# A minibinder against a Desulfobulbus YfiR family protein

The binder covered a largely hydrophobic face of this YfiR family protein, formed by helices and bordered by a strand. Effects came from computed assessments of modelled interfaces, not from experiments.

Target sequence: MHAKPFITALLTALFLFLGTSLSKADSPELEYKVKAAFLLNFAKFTAWPLPAENTPGPFTLCVLGTDPFGQSLDGLAEKQINGNNIEIRRTASSAAIGQCRLVFVSKSEQADLQKVLRLTAGHPIVTVSDMEGFAAAGGTIEFKNKEGRLSFIINNTKARMNGLRFSSSLLTLALEVL

Starting binder, 76 residues: MKESKAKAELRRLLKENGEGVDKDWFEAFIDVFPDDLVEKLLNGSPEAKKELEKYFGPSIADMFIRMVKKVKEKSK

Predicted starting complex, target first:
């Protein structure tokens, strides 16, 4: 039984080594790639008023404020929504969002949120943000990140007031529908 | 741009056996997911649910798991 001390020391060292193993961690790139895929689906599962359907041109997706997506939106430019190409616009000016079908409102816009909501009120524009309280304030869709897990809240009352309709399949996946 | 064998197989299963809105939901995410997550989904690995729950709430994670299981079962 002279090998017991050596075996015990080896097993202890192995446990310490295994305890330092790190799985591939979540990255901000993956988070915003996932959010970008959600933006595509939010648009695909929104019904727009008929005049917007008869307007020739691309589906304009806007990022208002500091862009958290970076390259994570690049794949969307290769996709289509109802046969329309996607045009991605990045702007710092809320005055420029009137042409957008969907606007991602960055957290950088928190101080100006009420202005953004006034500019989009009564217009068929889907507003999306990961800003806490966005949906309750009158935004359309709020990403929720609870303990690193992504879900979303939909303000369907506000969407309908703005002439938007979401499919039942989208509403069923929401954490909460207001 | 060359997609992985796992992603190509999942696209094939969705095209052949996928239904309506659920198919469209999943297609938006295939390119986003890491290749090893897609492999775990196709293999029915319990690790797939754990990986999805790092990023999604239980309702969305369960939707993805159920969808892959459904389209695989139709291929029998």
């Amino acid at each position: 039984m002279h090998a017991k001390p050596f075996i015990t020391a080896l097993l202890t060292a192995l446990f310490l080594f295994l305890g330092t193993s790190l799985s591939k961690a979540d990255s901000p790139e993956l988070e915003y790639k996932v959010k970008a895929a959600f933006l595509l689906n939010f648009a695909k599962f929104t019904a727009w008023p008929l005049p917007a359907e008869n307007t020739p041109g691309p589906f304009t997706l806007c990022v208002l404020g500091t862009d958290p997506f970076g390259q994570s939106l690049d794949g969307l430019a290769e996709k289509q929504i109802n046969g329309n190409n996607i045009e991605i616009r990045r702007t710092a000016s809320s005055a420029a969002i009137g042409q957008c079908r969907l606007v991602f409102v960055s957290k950088s816009e928190q101080a100006d949120l009420q202005k953004v909501l006034r500019l989009t009120a009564g217009h068929p524009i889907v507003t999306v943000s990961d800003m806490e309280g966005f949906a309750a304030a009158g935004g359309t869709i709020e990403f929720k990140n609870k303990e690193g897990r992504l879900s979303f809240i939909i303000n369907n009352t506000k969407a309908r007031m703005n002439g938007l309709r979401f499919s039942s399949s989208l509403l069923t996946l929401a954490l909460e529908v207001l | 741009m060359k997609e992985s064998k796992a992603k190509a197989e999942l696209r094939r299963l969705l095209k052949e056996n996928g239904e309506g809105v659920d198919k469209d939901w999943f297609e938006a995410f295939i390119d986003v997911f890491p290749d090893d997550l897609v492999e775990k989904l196709l293999n029915g690995s319990p690790e797939a649910k754990k990986e999805l729950e790092k990023y999604f709430g239980p309702s969305i994670a369960d939707m993805f798991i159920r969808m892959v299981k459904k389209v695989k079962e139709k291929s029998k």

## The strand edge and its surroundings

Round 1 tested D31F/Y55A, and the predicted effect on binding, against the starting design, was a large reduction. Binder D31 had formed a salt bridge with target K79, while Y55 lay against target L30 and shared a backbone hydrogen bond with L150. The variant could not be placed reliably. Losing the charge, the ring or both may have been responsible.

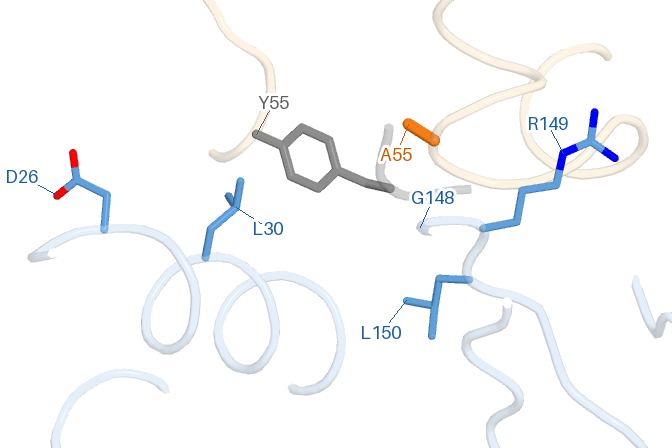
Y55A near target L30 and L150, with the old side chain gray, the new one orange and target residues blue. Only one of the repeated predictions is pictured each time, with dashes for its possible hydrogen bonds; the description keeps to bonds found in a majority of the models.

Round 2 logged E53K/S59K, and predicted affinity improved. Position 53 kept its backbone hydrogen bond to target R149. Where S59 had lacked a steady partner, the longer lysine reached the backbone of target A174, a plausible source of the gain. This became the current lead.

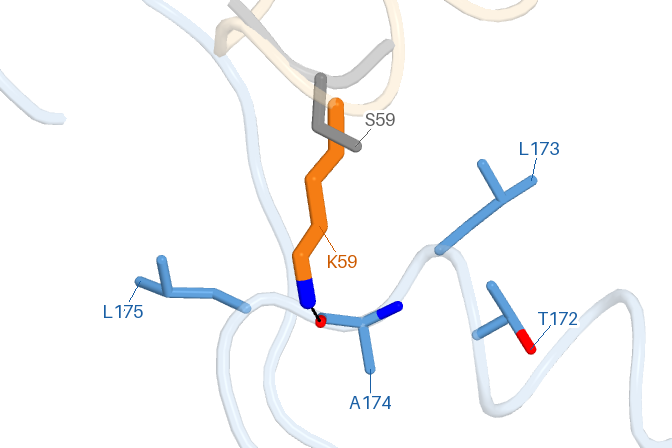
S59K beside target L173 and A174.

In round 3, V32M/Y55L/M63R sharply reduced modelled binding. Binder V32 had rested on target K33 and V34, Y55 on L30, and M63 on L173. Arginine put a charge at a hydrophobic contact, but without a dependable model of the complex, no single cause could be assigned.

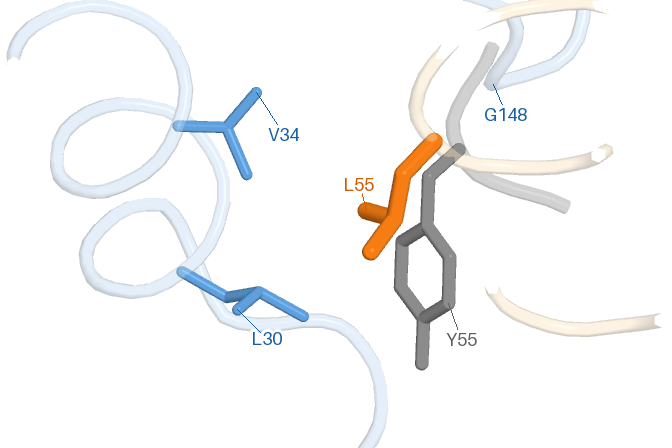
Y55L near target L30 and V34.

Round 4 compared V21F/Y55N/F56Y with the current lead, and the computed outcome was strongly negative. Binder V21 had touched target F45, and F56 had covered V34 and F38. No trustworthy arrangement emerged. Extra bulk at 21 or added polarity at 55 and 56 might have disturbed the packing.

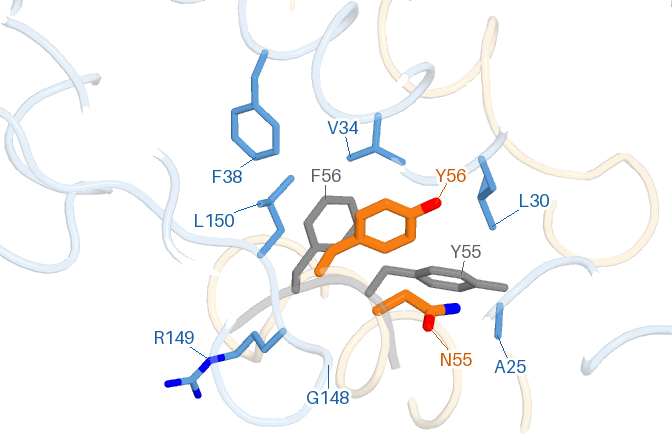
Y55N/F56Y near target L30, V34 and F38.

The predicted consequence of Y55W/F56N/K59R in round 5 was greatly weakened binding. The binder's position again became uncertain. Asparagine seemed a poor substitute for a ring against target V34 and F38, though the larger residue by L30 and the arginine by A174 remained suspects too.

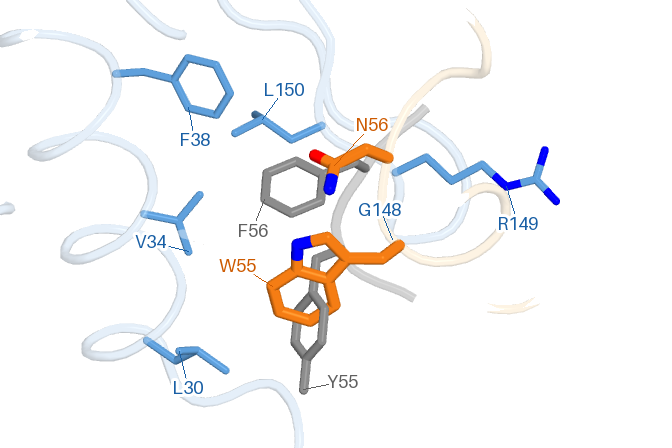
Y55W/F56N near target L30, V34 and F38.

## The aromatic patch and its rim

In round 6, the expected effect of V21G/W25F/P58D was an improvement. Binder F25 retained tryptophan's packing on target F38, N41, F45 and L173 and its backbone hydrogen bond to N41, but lost L170. G21 only grazed target F45 and S169, and binder A28 left target A37. D58 gained a salt bridge to target R149, which may have outweighed those losses. All three replacements were carried forward.

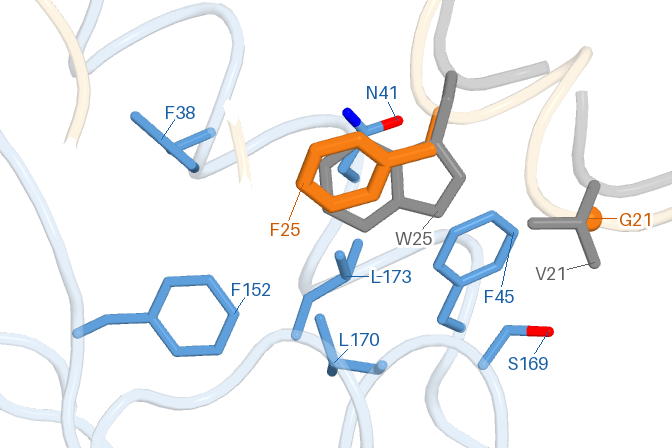
W25F/V21G near target F38, F45 and L173.

Round 7 logged F29K/M63K, and predicted affinity worsened greatly. Binder K29 kept target F38 and hydrogen-bonded to N41 but lost A37, while K63 still met L173. Binder F25 lost its hold on target N41, although binder D24 gained contacts with N41 and K44, including a salt bridge. The new polar bonds apparently could not compensate for charges on hydrophobic surface.

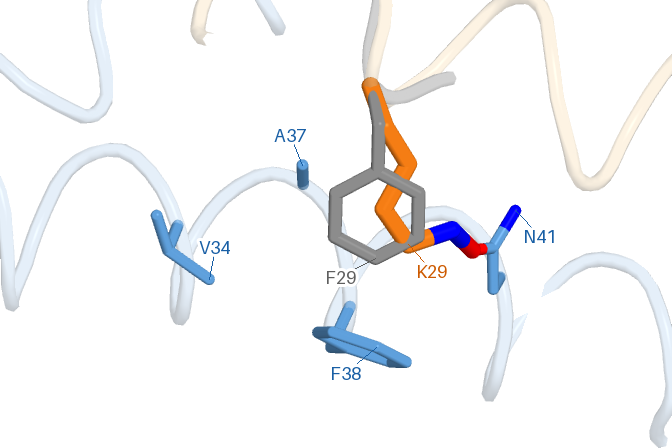
F29K near target A37, F38 and N41.

In round 8, F25L/K53R/I60V cut modelled binding substantially. Binder L25 lost target F38 and the backbone hydrogen bond to N41, and V60 exchanged target F152 for L173. R53 restored a faded backbone bond to target R149, and K59 reached L173. The smaller side chains at 25 and 60 probably left the aromatic patch underfilled.

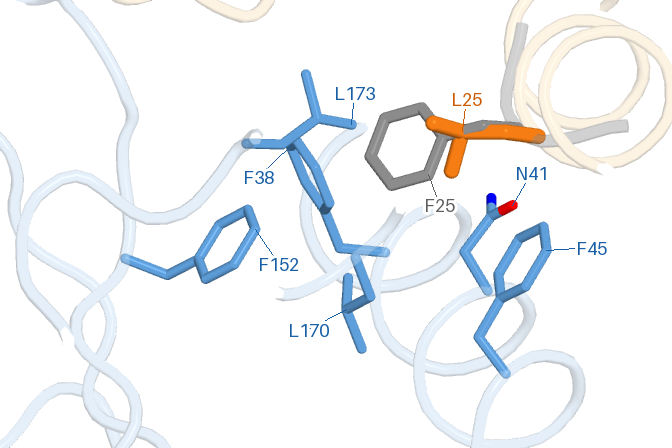
F25L near target F38, N41 and F45.

Round 9 set D22N/D24E against the current lead, with a positive computed outcome. Binder N22 only brushed target S169 and L173, and E24 lay on F45 as aspartate had. Elsewhere, binder F25 gained target L170, F29 gained V34, and K59 packed against L173. The benefit may have been indirect, through closer seating. This design took the lead.

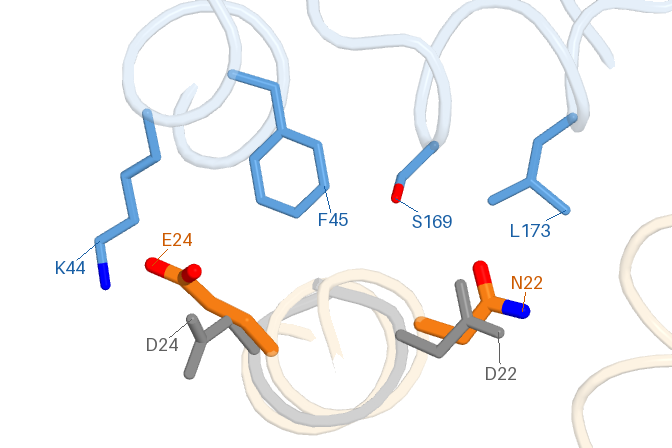
D24E/D22N near target F45 and S169.

The predicted consequence of F25M/V32F/D58E in round 10 was much weaker binding. Like leucine, methionine at 25 lost target F38 and the N41 hydrogen bond, suggesting that a ring mattered here. Binder F32 traded target V34 for A37, and F29 also lost V34. E58 kept its charge but not the salt bridge to target R149.

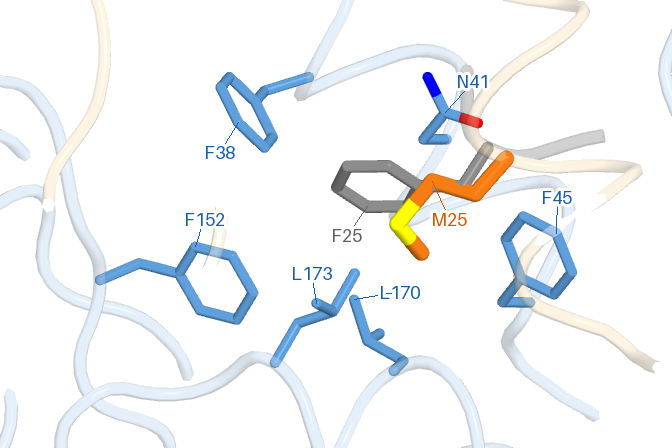
F25M near target F38, N41 and F45.

## The helical face and the neighboring strand

In round 11, the modelled effect of V32P/M63S on binding was a reduction. Binder P32 kept target K33 but lost V34, and the short S63 scarcely reached L173. Both removed hydrophobic contact, and proline may also have strained the binder's second helix.

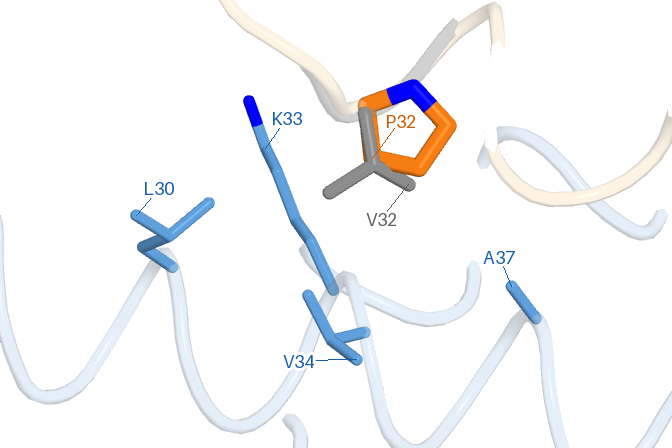
V32P near target K33 and V34.

Round 12 logged Y55L/G57D/K76Q, and predicted affinity improved. Binder L55 still lay against target L30, and both 55 and 57 kept their backbone hydrogen bonds with L150. D57 added packing on target S151, a possible benefit, while position 76 had no lasting contact. The variant became the current lead. Leucine's fit pointed to V32M or M63R as the trouble in round 3, although the background had since changed.

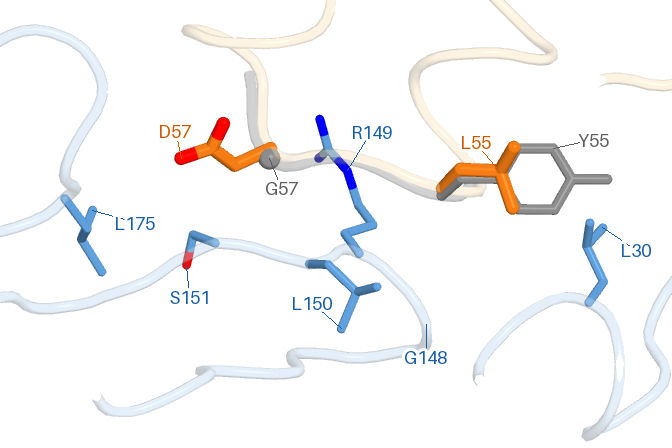
Y55L/G57D near target L30, L150 and S151.

In round 13, F29Y/N43A/K54N reduced expected binding. Binder Y29 covered target V34, A37 and F38 as phenylalanine had. Position 43 stayed out of contact, 54 still skimmed target G148 and R149, and I60 gained L173. The contacts did not explain the decline.

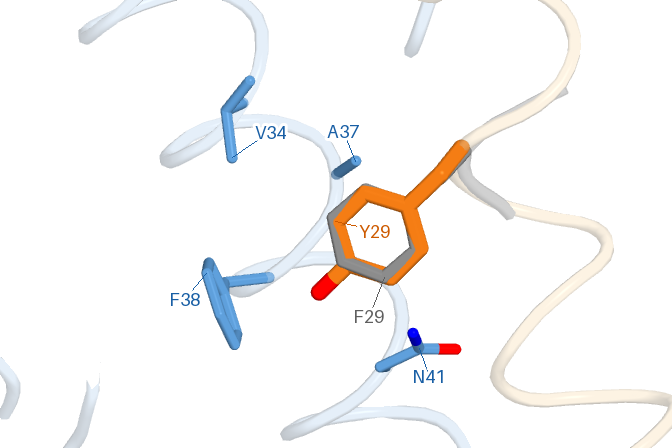
F29Y near target V34, A37 and F38.

Round 14 compared F29Y/L42I/M63S with the current lead, and the computed outcome was strongly negative. Binder Y29 kept its packing and added a hydrogen bond to target N41, while position 42 remained off the interface. S63 again all but lost target L173. That loss, or a hydroxyl beside hydrophobic surface, plausibly contributed.

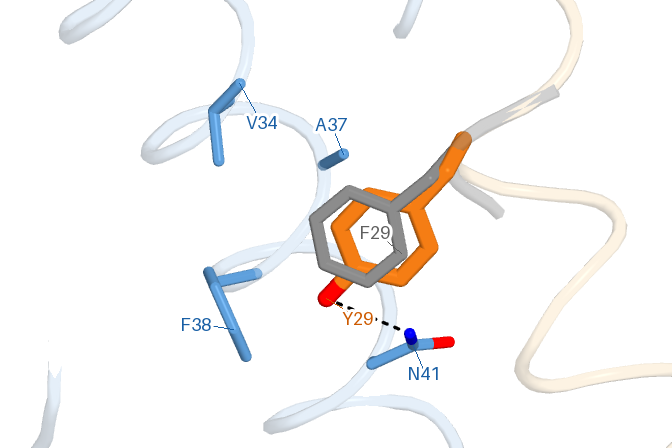
F29Y beside target F38 and N41.

The predicted consequence of D31P/L55Y/D57S in round 15 was weakened binding. Binder P31 lost the salt bridge to target K79, and S57 lost the packing on S151. The backbone bonds to target L150 survived, Y55 reached V34 as well as L30, and I60 gained L173. The losses at 31 and 57 seemed the likelier causes.

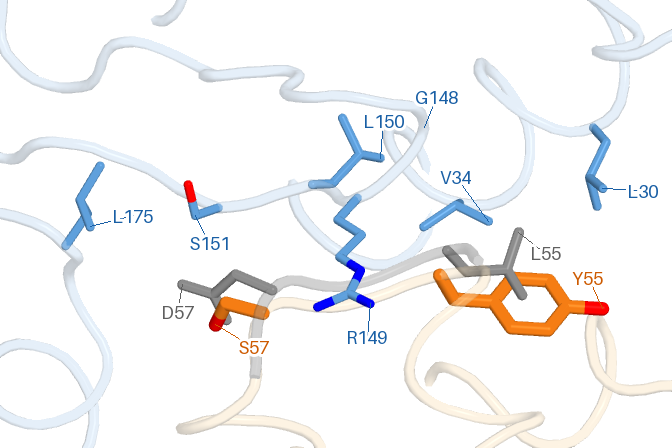
L55Y/D57S near target L30, L150 and S151.

## The assembled interface

The best design came from round 12 and carried V21G/D22N/D24E/W25F/E53K/Y55L/G57D/P58D/S59K/K76Q. Its interface was modelled with confidence, and its predicted binding was far better than the starting design's.

Final binder: MKESKAKAELRRLLKENGEGGNKEFFEAFIDVFPDDLVEKLLNGSPEAKKELKKLFDDKIADMFIRMVKKVKEKSQ

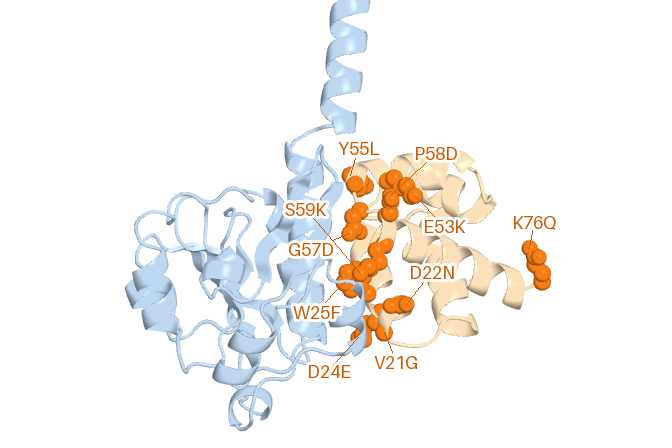
The final complex, with the target pale blue, the binder pale orange and side chains that differ from the start shown as orange spheres.

The predictions favored hydrophobic coverage around target F38, with aromatic rings at binder 25 and 56, phenylalanine at 29 and isoleucine at 60. Binder V32 suited target K33 and V34, M63 suited L173, and leucine was enough at 55 against L30.

Around that core, they favored backbone hydrogen bonds from binder 55 and 57 to target L150, with D57 resting on S151. Binder D31 and D58 paired with target K79 and R149, and K59 reached the backbone of target T172 and A174.

Since replacements always came in groups, the warnings were inferences. The models argued against removing the ring at 25 or 56, putting charged or polar groups at 29 or 63, replacing V32, and giving up either salt bridge.